# A helical minibinder against an archaeal peroxiredoxin

A loop phenylalanine, followed closely in sequence by a cluster of arginines, distinguishes one surface of the target, a thioredoxin-dependent peroxiredoxin from Archaea. A second loop contributes leucine, methionine and another phenylalanine. The binder is an 80-residue protein with three helices.

Target sequence: MANKLVGQTAPNFTLSSTTDETVSLADYDDKWKVIFFYAKDNSPNCKRGCLTFKQQYDLFQSLTPPVEVIGISQDSIEDHRRFKEELELPFALLSDPEREVAEAYGVPVHLGMFPSKSSFLIGPDRKVHYCYDWLFRPRRHVARILSAFSALSAGGEMK

Starting binder sequence: SPSPFAQDLWQQIKAIIDARLKKIREAGLEESKFSYEEEAEDFEDALVELMEDIRAKYGDQLSDEDLEYLRRRIRRRLNQ

This is the structural model for those sequences.
């Protein structure tokens, strides 16, 4: 399911954001970005995923071209603001309370209880270049995204 | 011994875990890039989260023995 989007155009969205009123995917069309979906603020697994992105954020910003980081979960925008402040996260968190965007990205909830945890590397062309399921390995997903970006750079697929 | 409900639930959970691990393997991911301690910590956090979700969704249908059965089976599968 999730790997069917690799090579395809990423679904657009408009969601409430911790950075301001609302944010759409189109607002990032001039940037490479990682969109990572997680289950809920404050869960140990999701918190570790967010903190790993925080720890590597300066690296993402120093890449050529730079890569922006965006987190999405079903938590309310008020919960996201509190979570972002408490962890001092340097990137936006977006609120997808009905999981409509997560479903459009093929990020399922199995048995009504396994909210998906996936990261998508998306180019300025809105093409999904890489997807990683990080449910069991939150630290590994950041390293995998960086490796995938590096391989694209080495292969001459960057403009 | 675990109830038939817990055994059936385990088979469904195992299928989800196996499918996700297969996708990771097909992506050509190397297992040796992280220390075993970091991977063990990540697996335990994931296990805690999974067990919280199971309890929230099915807790009324699972005994403590059922929950421990599921915890053991999930932990064992994640360590393979």
């Amino acid at each position: 399911m999730a790997n069917k989007l690799v090579g395809q155009t990423a679904p657009n969205f408009t969601l409430s954001s911790t950075t301001d009123e609302t944010v759409s995917l189109a607002d990032y069309d001039d940037k490479w970005k990682v969109i990572f979906f997680y289950a809920k603020d404050n869960s140990p697994n999701c918190k570790r995923g967010c903190l790993t992105f925080k720890q590597q954020y300066d690296l993402f910003q120093s890449l050529t071209p730079p890569v922006e980081v965006i987190g999405i979960s079903q938590d309310s925008i008020e919960d996201h603001r509190r979570f972002k402040e408490e962890l001092e996260l340097p990137f936006a968190l977006l609120s997808d309370p009905e999981r409509e965007v997560a479903e459009a990205y093929g990020v399922p909830v199995h048995l009504g209880m396994f909210p998906s945890k996936s990261s998508f590397l998306i180019g300025p062309d809105r093409k999904v270049h890489y997807c990683y399921d990080w449910l069991f390995r939150p630290r590994r997903h950041v390293a995998r995204i960086l490796s995938a970006f590096s391989a694209l750079s080495a292969g001459g697929e960057m403009k | 011994s675990p109830s038939p409900f817990a055994q059936d639930l385990w088979q469904q959970i195992k299928a989800i875990i196996d499918a996700r691990l297969k996708k990771i393997r097909e992506a050509g991911l190397e297992e040796s890039k992280f220390s075993y301690e970091e991977e063990a910590e990540d697996f335990e956090d994931a296990l805690v989260e999974l067990m919280e979700d199971i309890r929230a969704k099915y807790g009324d249908q699972l005994s403590d023995e059922d929950l421990e059965y599921l915890r053991r089976r999930i932990r064992r599968r994640l360590n393979q």

All structures and effects on binding come from a structure prediction model and are plausible estimates, not measurements. Each mutant is made from the running best and compared with it. Replacements are always in the binder, and the residues they contact belong to the target.

## The binder's first two helices and their connecting loop

The first mutant has alanine in place of Leu29, in the loop, and glutamate in place of Asp42, in helix 2. Neither original residue has assignable contacts, because the model cannot place the starting design reliably. Predicted affinity is about the same, and the start remains the running best. Ala29 finds no steady partner. Glu42 lies against the target's Arg48, Arg137 and Pro138 and forms a salt bridge and a backbone hydrogen bond with Arg139, although these contacts bring no evident benefit here.

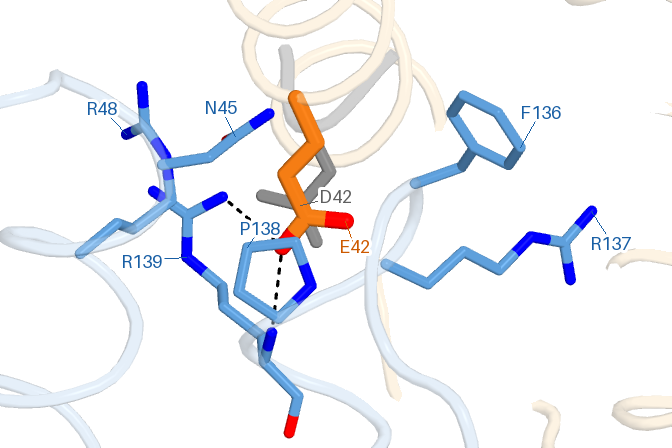
Glutamate (orange) in place of Asp42 (gray), with target residues including Arg48, Arg137 and Arg139 in blue. Throughout, dashed lines are the polar contacts of just the one model drawn; a bond that most other predictions lack is treated as absent in the text.

Next comes threonine in place of Ala46, a helix 2 residue whose partners are likewise undefined. By the model, binding is about as likely as before. The complex remains uncertain, offering nothing to interpret, and alanine stays.

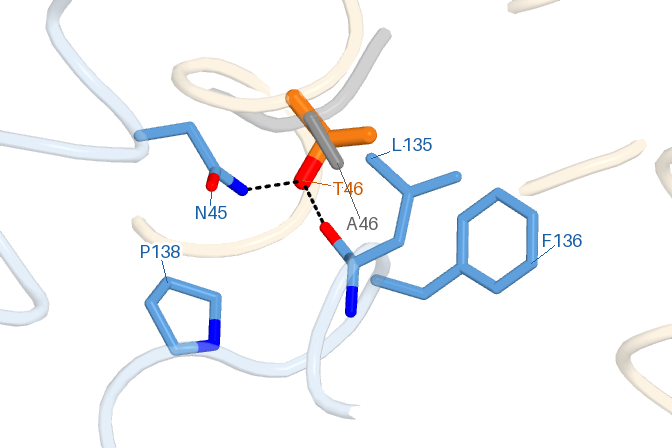
Threonine in place of Ala46, near the target's Asn45, Leu135, Phe136 and Pro138.

In helix 1, leucine in place of Ile16 changes another residue with no established contacts. Predicted affinity increases greatly, and this mutant becomes the running best. The binder now has a definite position, with Leu16 nestled among the target's His110, Leu111 and Phe114. Since the two side chains are isomers, shape probably explains the gain: leucine branches farther from the backbone, which may suit both this patch and the helix.

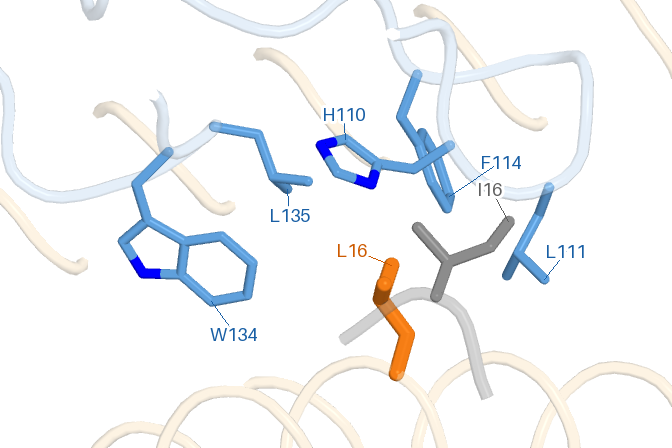
Leucine in place of Ile16, with the target's His110, Leu111, Phe114 and Leu135.

## The target's basic side chains and hydrophobic loops

Aspartate in place of Glu52 is paired with leucine in place of Lys57, both in helix 2. Glu52 forms a salt bridge with the target's Lys40, while Lys57 rests on Gly112 and Met113 and hydrogen-bonds to the Gly112 backbone. The modelled interaction gets much weaker, and no reliable complex emerges. Aspartate may fall short of Lys40, and a leucine side chain cannot donate a hydrogen bond, so either could be responsible.

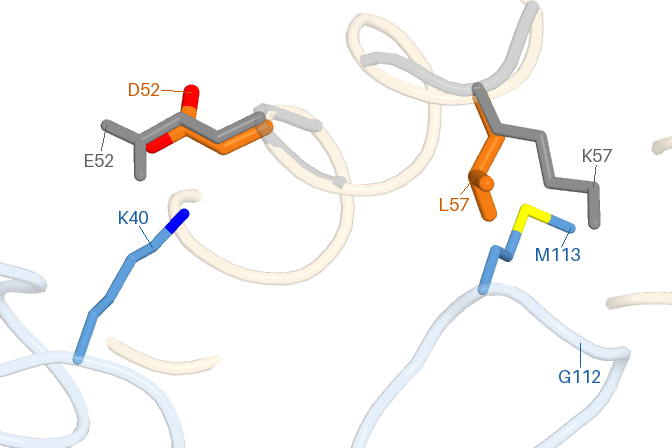
Aspartate in place of Glu52 and leucine in place of Lys57, laid onto the earlier pose beside the target's Lys40, Gly112 and Met113.

Another mutant carries leucine in place of Asp42 and alanine in place of Leu78. Asp42 pairs with the target's Arg48 and Arg139 and touches Arg137 and Pro138; Leu78 reaches Phe136 from helix 3. Binding becomes far less likely by the model, which no longer settles on an arrangement. Removing a charge among arginines and trimming a hydrophobic contact are both plausible costs.

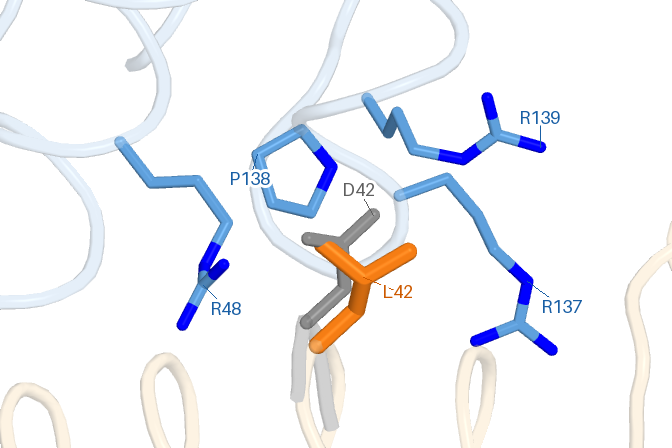
Leucine in place of Asp42, among the target's Arg48, Arg137, Pro138 and Arg139.

Tyrosine in place of Ser32 comes with leucine in place of Asp53. The loop serine only grazes the target's Arg140, whereas Asp53, in helix 2, forms a salt bridge with Lys40 and lies against Phe114. Predicted affinity decreases sharply. The binder's placement becomes uncertain, perhaps through loss of the salt bridge, though the bulky tyrosine may contribute.

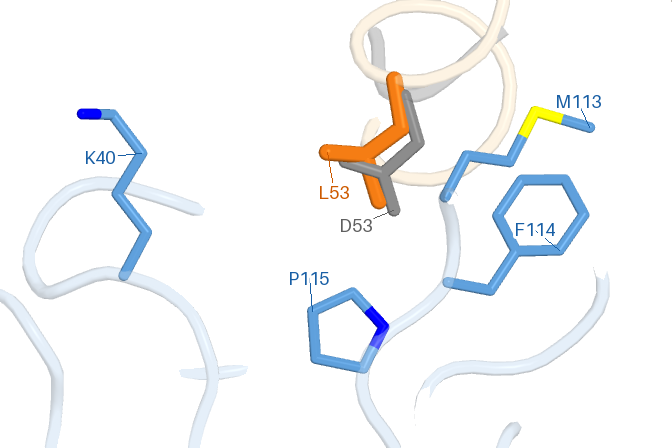
Leucine in place of Asp53, near the target's Lys40 and Phe114.

Helix 1 next receives phenylalanine in place of both Gln12 and Arg20. Gln12 touches the target's Leu111, and Arg20 lies on Trp134 while hydrogen-bonding to Tyr132. The result is a far weaker modelled interaction, without a dependable structure. Hydrophobic neighbours do not guarantee room for a rigid ring, and phenylalanine cannot supply the arginine's hydrogen bond.

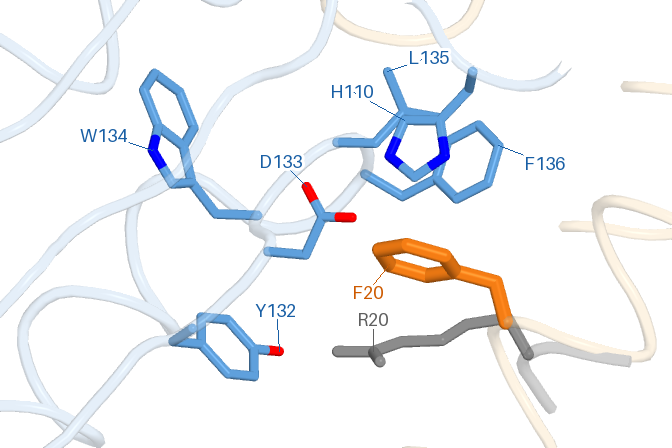
Phenylalanine in place of Arg20, with the target's Tyr132, Asp133 and Trp134.

Aspartate in place of Glu31, a loop residue without a steady partner, is combined with glutamate in place of Asp42, which bridges the target's Arg48 and Arg139. Predicted affinity increases, and both replacements enter the running best. Asp31 brushes Arg144. Glu42 gives up Arg48 but keeps the Arg139 salt bridge and adds a hydrogen bond to that residue's backbone, while the binder's Ile17 loses contact with Phe136. The longer acid may help, but it brought no gain in the first mutant and is not isolated here.

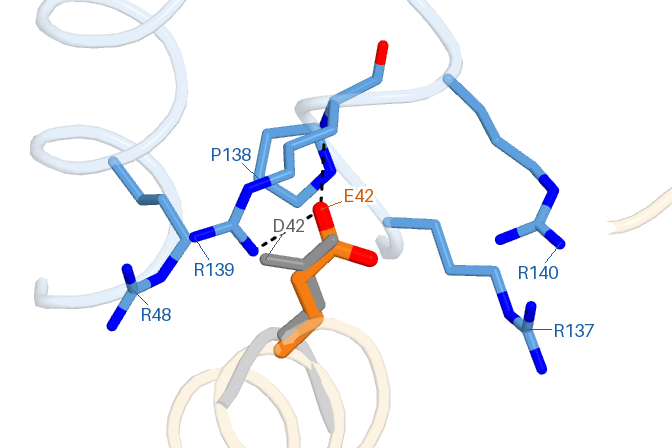
Glutamate in place of Asp42, beside the target's Arg48, Arg137, Pro138 and Arg139.

The following mutant has serine in place of Glu41 and asparagine in place of Asp53. Glu41, in helix 2, pairs with the target's Arg48 and Arg139; Asp53 now contacts only Phe114. By the model, this design is less likely to bind. Ser41 hydrogen-bonds to Arg48 and Asn53 stays on Phe114, so the loss of negative charge is a likely cause.

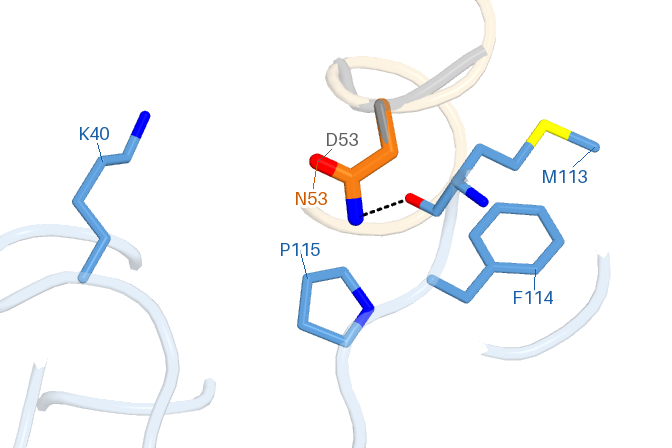
Asparagine in place of Asp53, with the target's Lys40, Met113 and Phe114.

Valine in place of Glu42 is accompanied by leucine in place of Ile54. The glutamate engages the target from Arg137 to Arg139, and Ile54, farther along helix 2, rests on Phe114. A large decrease in predicted affinity follows, and the binder has no clear position. Valine can form neither of the glutamate's polar bonds, echoing the earlier leucine at this site, although altered packing at position 54 may also matter.

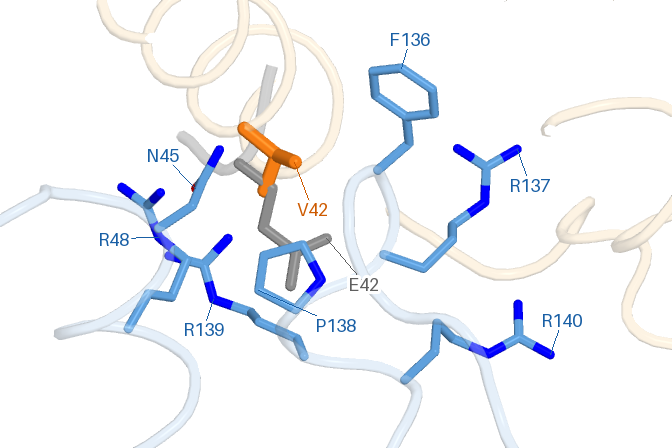
Valine in place of Glu42, near the target's Arg48, Arg137 and Arg139.

Alanine in place of Asp53 changes only this neighbour of the target's Phe114. The modelled interaction gets weaker. Ala53 still touches Phe114 and the binder's Ile54 gains Met113, so the contacts do not explain the decline. A longer-range attraction between aspartate and the target's Lys40 would fit this result and those with asparagine and leucine.

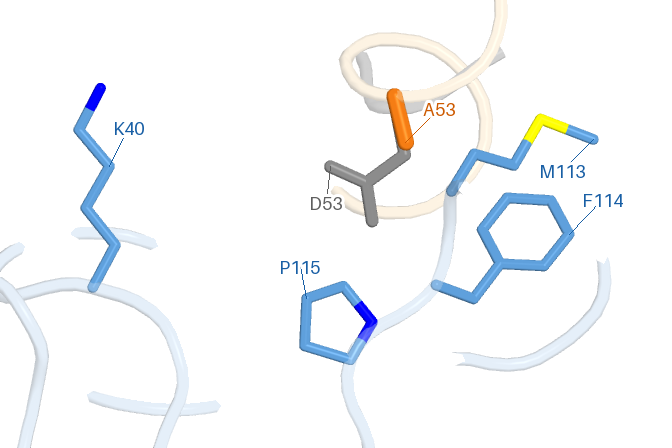
Alanine in place of Asp53, beside the target's Lys40, Met113 and Phe114.

Also in helix 2, isoleucine in place of Leu50 joins valine in place of Glu52. Leu50 touches both Phe114 and Phe136 of the target, while Glu52 now makes only glancing contact with Lys40. The model finds binding much less likely and gives no trustworthy complex. Both new residues branch next to the backbone, which could strain the helix, and another acid near Lys40 is gone.

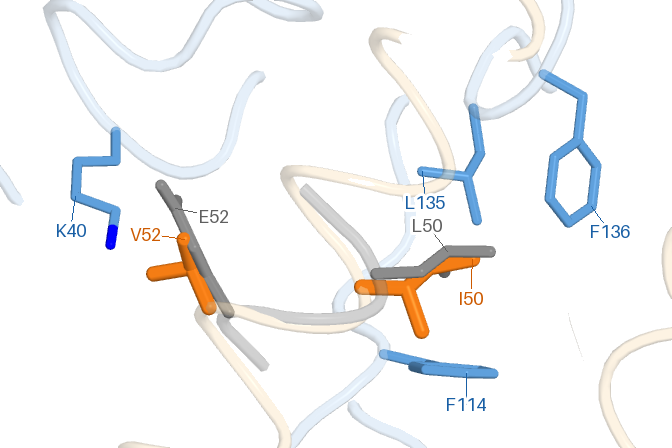
Isoleucine in place of Leu50 and valine in place of Glu52, with the target's Lys40, Phe114 and Phe136.

Arginine in place of Leu9 is tested with glutamate in place of Asp45. Leu9, in helix 1, meets the target's Met113; Asp45, in helix 2, sits against Pro44 and Asn45 and pairs with Arg48. Predicted affinity decreases steeply, leaving the new contacts unresolved. A charge at a hydrophobic contact may be costly, and the longer acid may fit poorly.

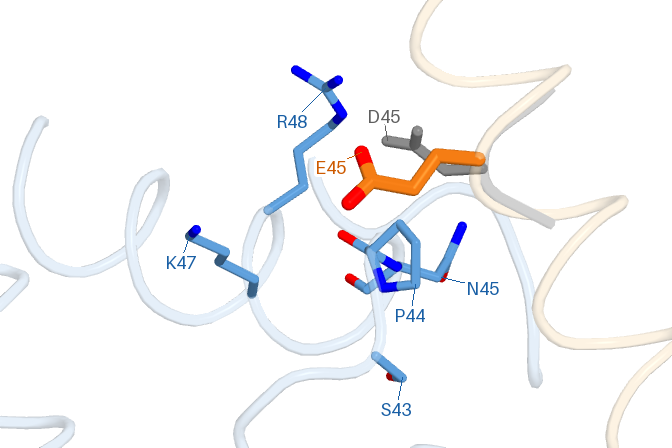
Glutamate in place of Asp45, laid onto the earlier pose near the target's Pro44, Asn45 and Arg48.

Histidine in place of Ile13 alters a helix 1 residue that leans on the target's Phe114. This single replacement makes the modelled interaction much weaker, with no settled binding mode. A flat, polar ring is probably a poor substitute for an aliphatic side chain at this contact.

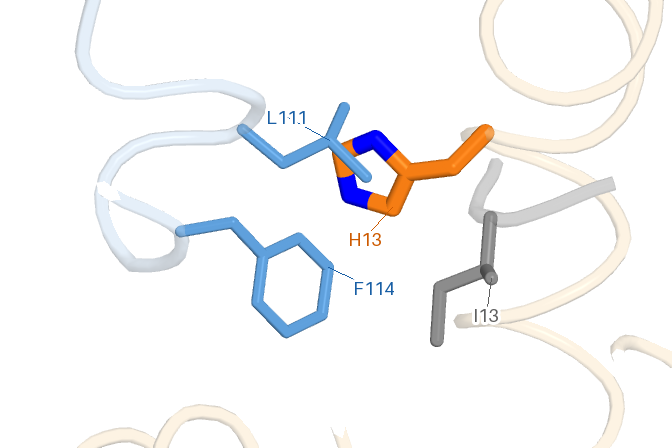
Histidine in place of Ile13, laid onto the earlier pose beside the target's Leu111 and Phe114.

Glutamate in place of Phe34 appears together with leucine in place of Asp53. Phe34 extends from the loop onto the target's Arg139 and Arg140, and Asp53 adjoins Phe114. The mutant is far less likely to bind, by the model. Leu53 retains Phe114, but Glu34 has no lasting contact. The binder's Glu42 gains contacts with Arg48 and Arg137, while Glu39 loses its Arg140 salt bridge and Glu41 its packing against Arg48. The arginines may be better served here by an aromatic face than by another acid, though losing Asp53 probably contributes.

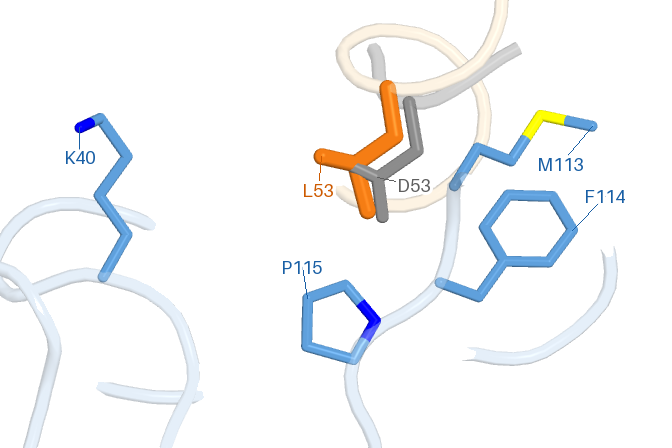
Leucine in place of Asp53, with the target's Lys40, Phe114 and Pro115.

## The target surface around Trp134, Phe136 and Pro44

One mutant puts arginine in place of both Ile24 and Glu41. Ile24, in helix 1, lightly touches the target's Tyr132 and Trp134, and Glu41 bridges Arg48 and Arg139. Predicted affinity decreases greatly, and the model cannot position the binder with confidence. Repulsion from this arginine-rich surface is a reasonable explanation for either replacement.

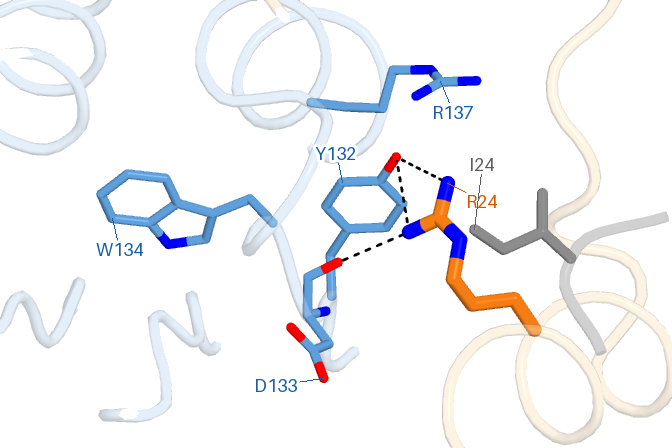
Arginine in place of Ile24, near the target's Tyr132, Trp134 and Arg137.

Glutamine in place of Asp45 is combined with threonine in place of Ala46. Asp45 contacts the target's Pro44, Asn45 and Arg48, and Ala46 lies against Phe136. The modelled interaction weakens. Gln45 keeps only Pro44, while Thr46 retains Phe136 and hydrogen-bonds to Asn45; other packing contacts are gained and lost across the interface. The missing Arg48 salt bridge is a likely cause, but threonine's earlier neutrality, in an uncertain complex, does not clear it.

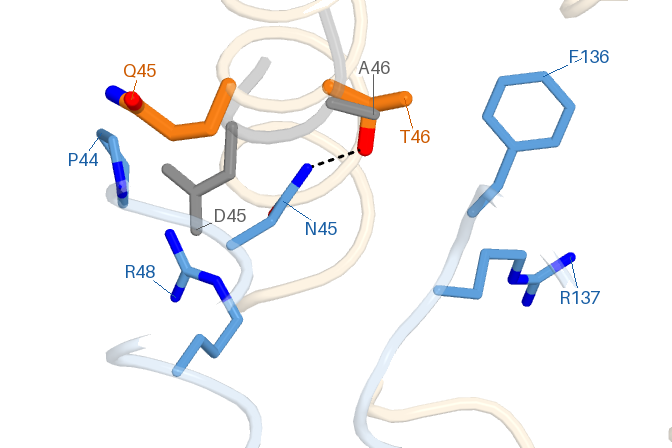
Glutamine in place of Asp45 and threonine in place of Ala46, with the target's Pro44, Asn45, Arg48 and Phe136.

Glutamate in place of Ile24 comes with methionine in place of Leu50. Ile24 skims the target's Tyr132 and Trp134, and Leu50 spans Phe114 and Phe136. There is a large increase in predicted affinity, making this the running best. Glu24 lies against Trp134 and Phe136 and hydrogen-bonds to the backbone of Leu135 and Phe136, while Met50 keeps both phenylalanines. In helix 1, Ile13 gains contact with Met113, Leu16 with Leu135 and Ile17 with Phe136, although Arg20 leaves Trp134; Glu39 also loses its Arg140 salt bridge. A carboxylate accepting backbone hydrogen bonds, which arginine could not do, may anchor helix 1. Methionine's flexibility may also ease packing, and the two effects cannot be separated.

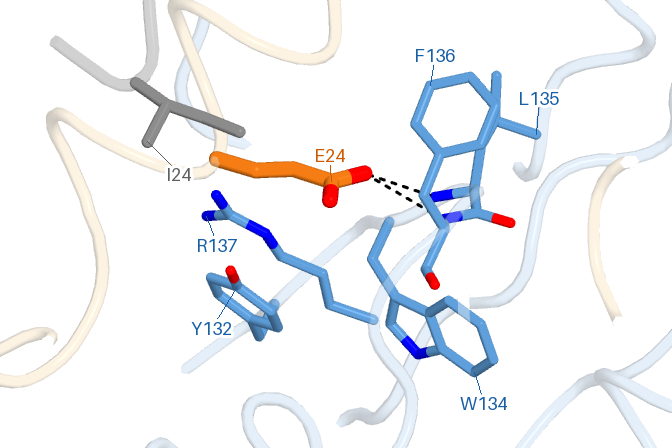
Glutamate in place of Ile24, with the old binder laid onto the new pose beside the target's Trp134, Leu135 and Phe136.

Proline in place of Asp45 is paired with phenylalanine in place of Tyr58, both in helix 2. Asp45 still touches the target's Pro44 and Asn45 and pairs with Arg48, while Tyr58 rests on Met113. Binding is much less likely, according to the model. Both new residues keep these neighbours, but the salt bridge disappears, Ile13 loses Met113, and Glu24 loses its backbone hydrogen bonds. Proline may distort the helix as well as remove a charge, though a role for the tyrosine hydroxyl is not excluded.

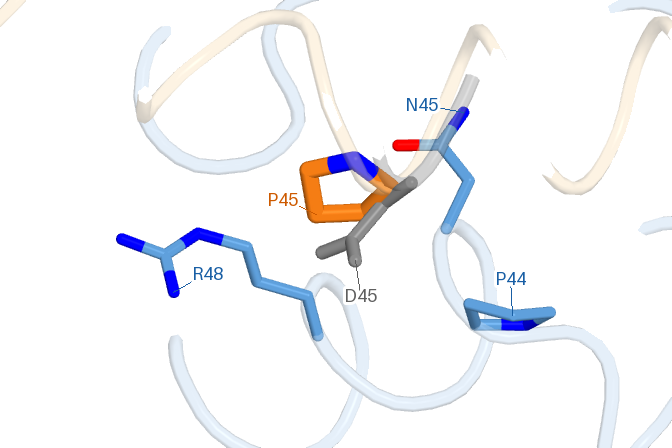
Proline in place of Asp45, beside the target's Pro44, Asn45 and Arg48.

## The interface as a whole

The best design overall differs from the start by Leu16, Glu24, Asp31, Glu42 and Met50. Its predicted affinity is far higher, and its interface is modelled with confidence.

Final binder sequence: SPSPFAQDLWQQIKALIDARLKKEREAGLEDSKFSYEEEAEEFEDALVEMMEDIRAKYGDQLSDEDLEYLRRRIRRRLNQ

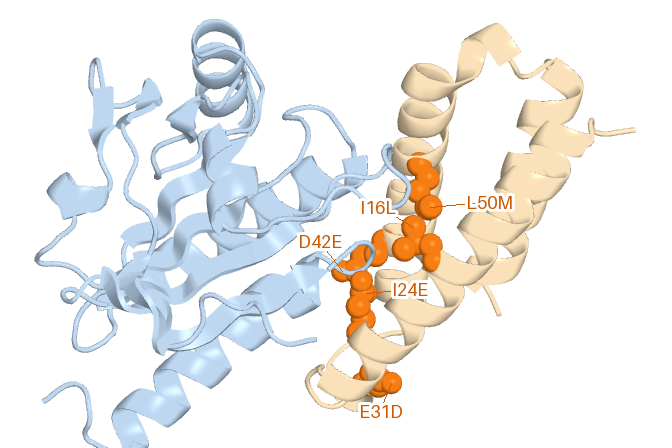
The final complex, with the target pale blue, the binder pale orange and the side chains that differ from the start as orange spheres.

The predictions favor hydrophobic cover for both target loops. The binder's Ile13, Leu16, Met50 and Ile54 surround Phe114, while Ile17, Leu21, Phe43, Ala46, Met50 and Leu78 gather around Phe136. Single replacements support leucine at position 16 and a nonpolar side chain at position 13 most directly.

Around this centre, they favor acids facing the target's basic residues: Glu41, Glu42 and Asp45 toward Arg48 and Arg139, and Asp53 near Lys40. The preferred design also hydrogen-bonds to the target's backbone through Glu24, Glu42 and Lys57, and lays Phe34 against Arg139 and Arg140. Most of these preferences rest on paired replacements and are therefore less certain.

By the model, a binder should avoid neutralising or reversing those acids, putting polar residues into the hydrophobic contacts, or introducing proline or valine at the contact positions tested in helix 2. Side-chain shape deserves as much care as charge, since moving a single methyl group at position 16 greatly changes predicted affinity.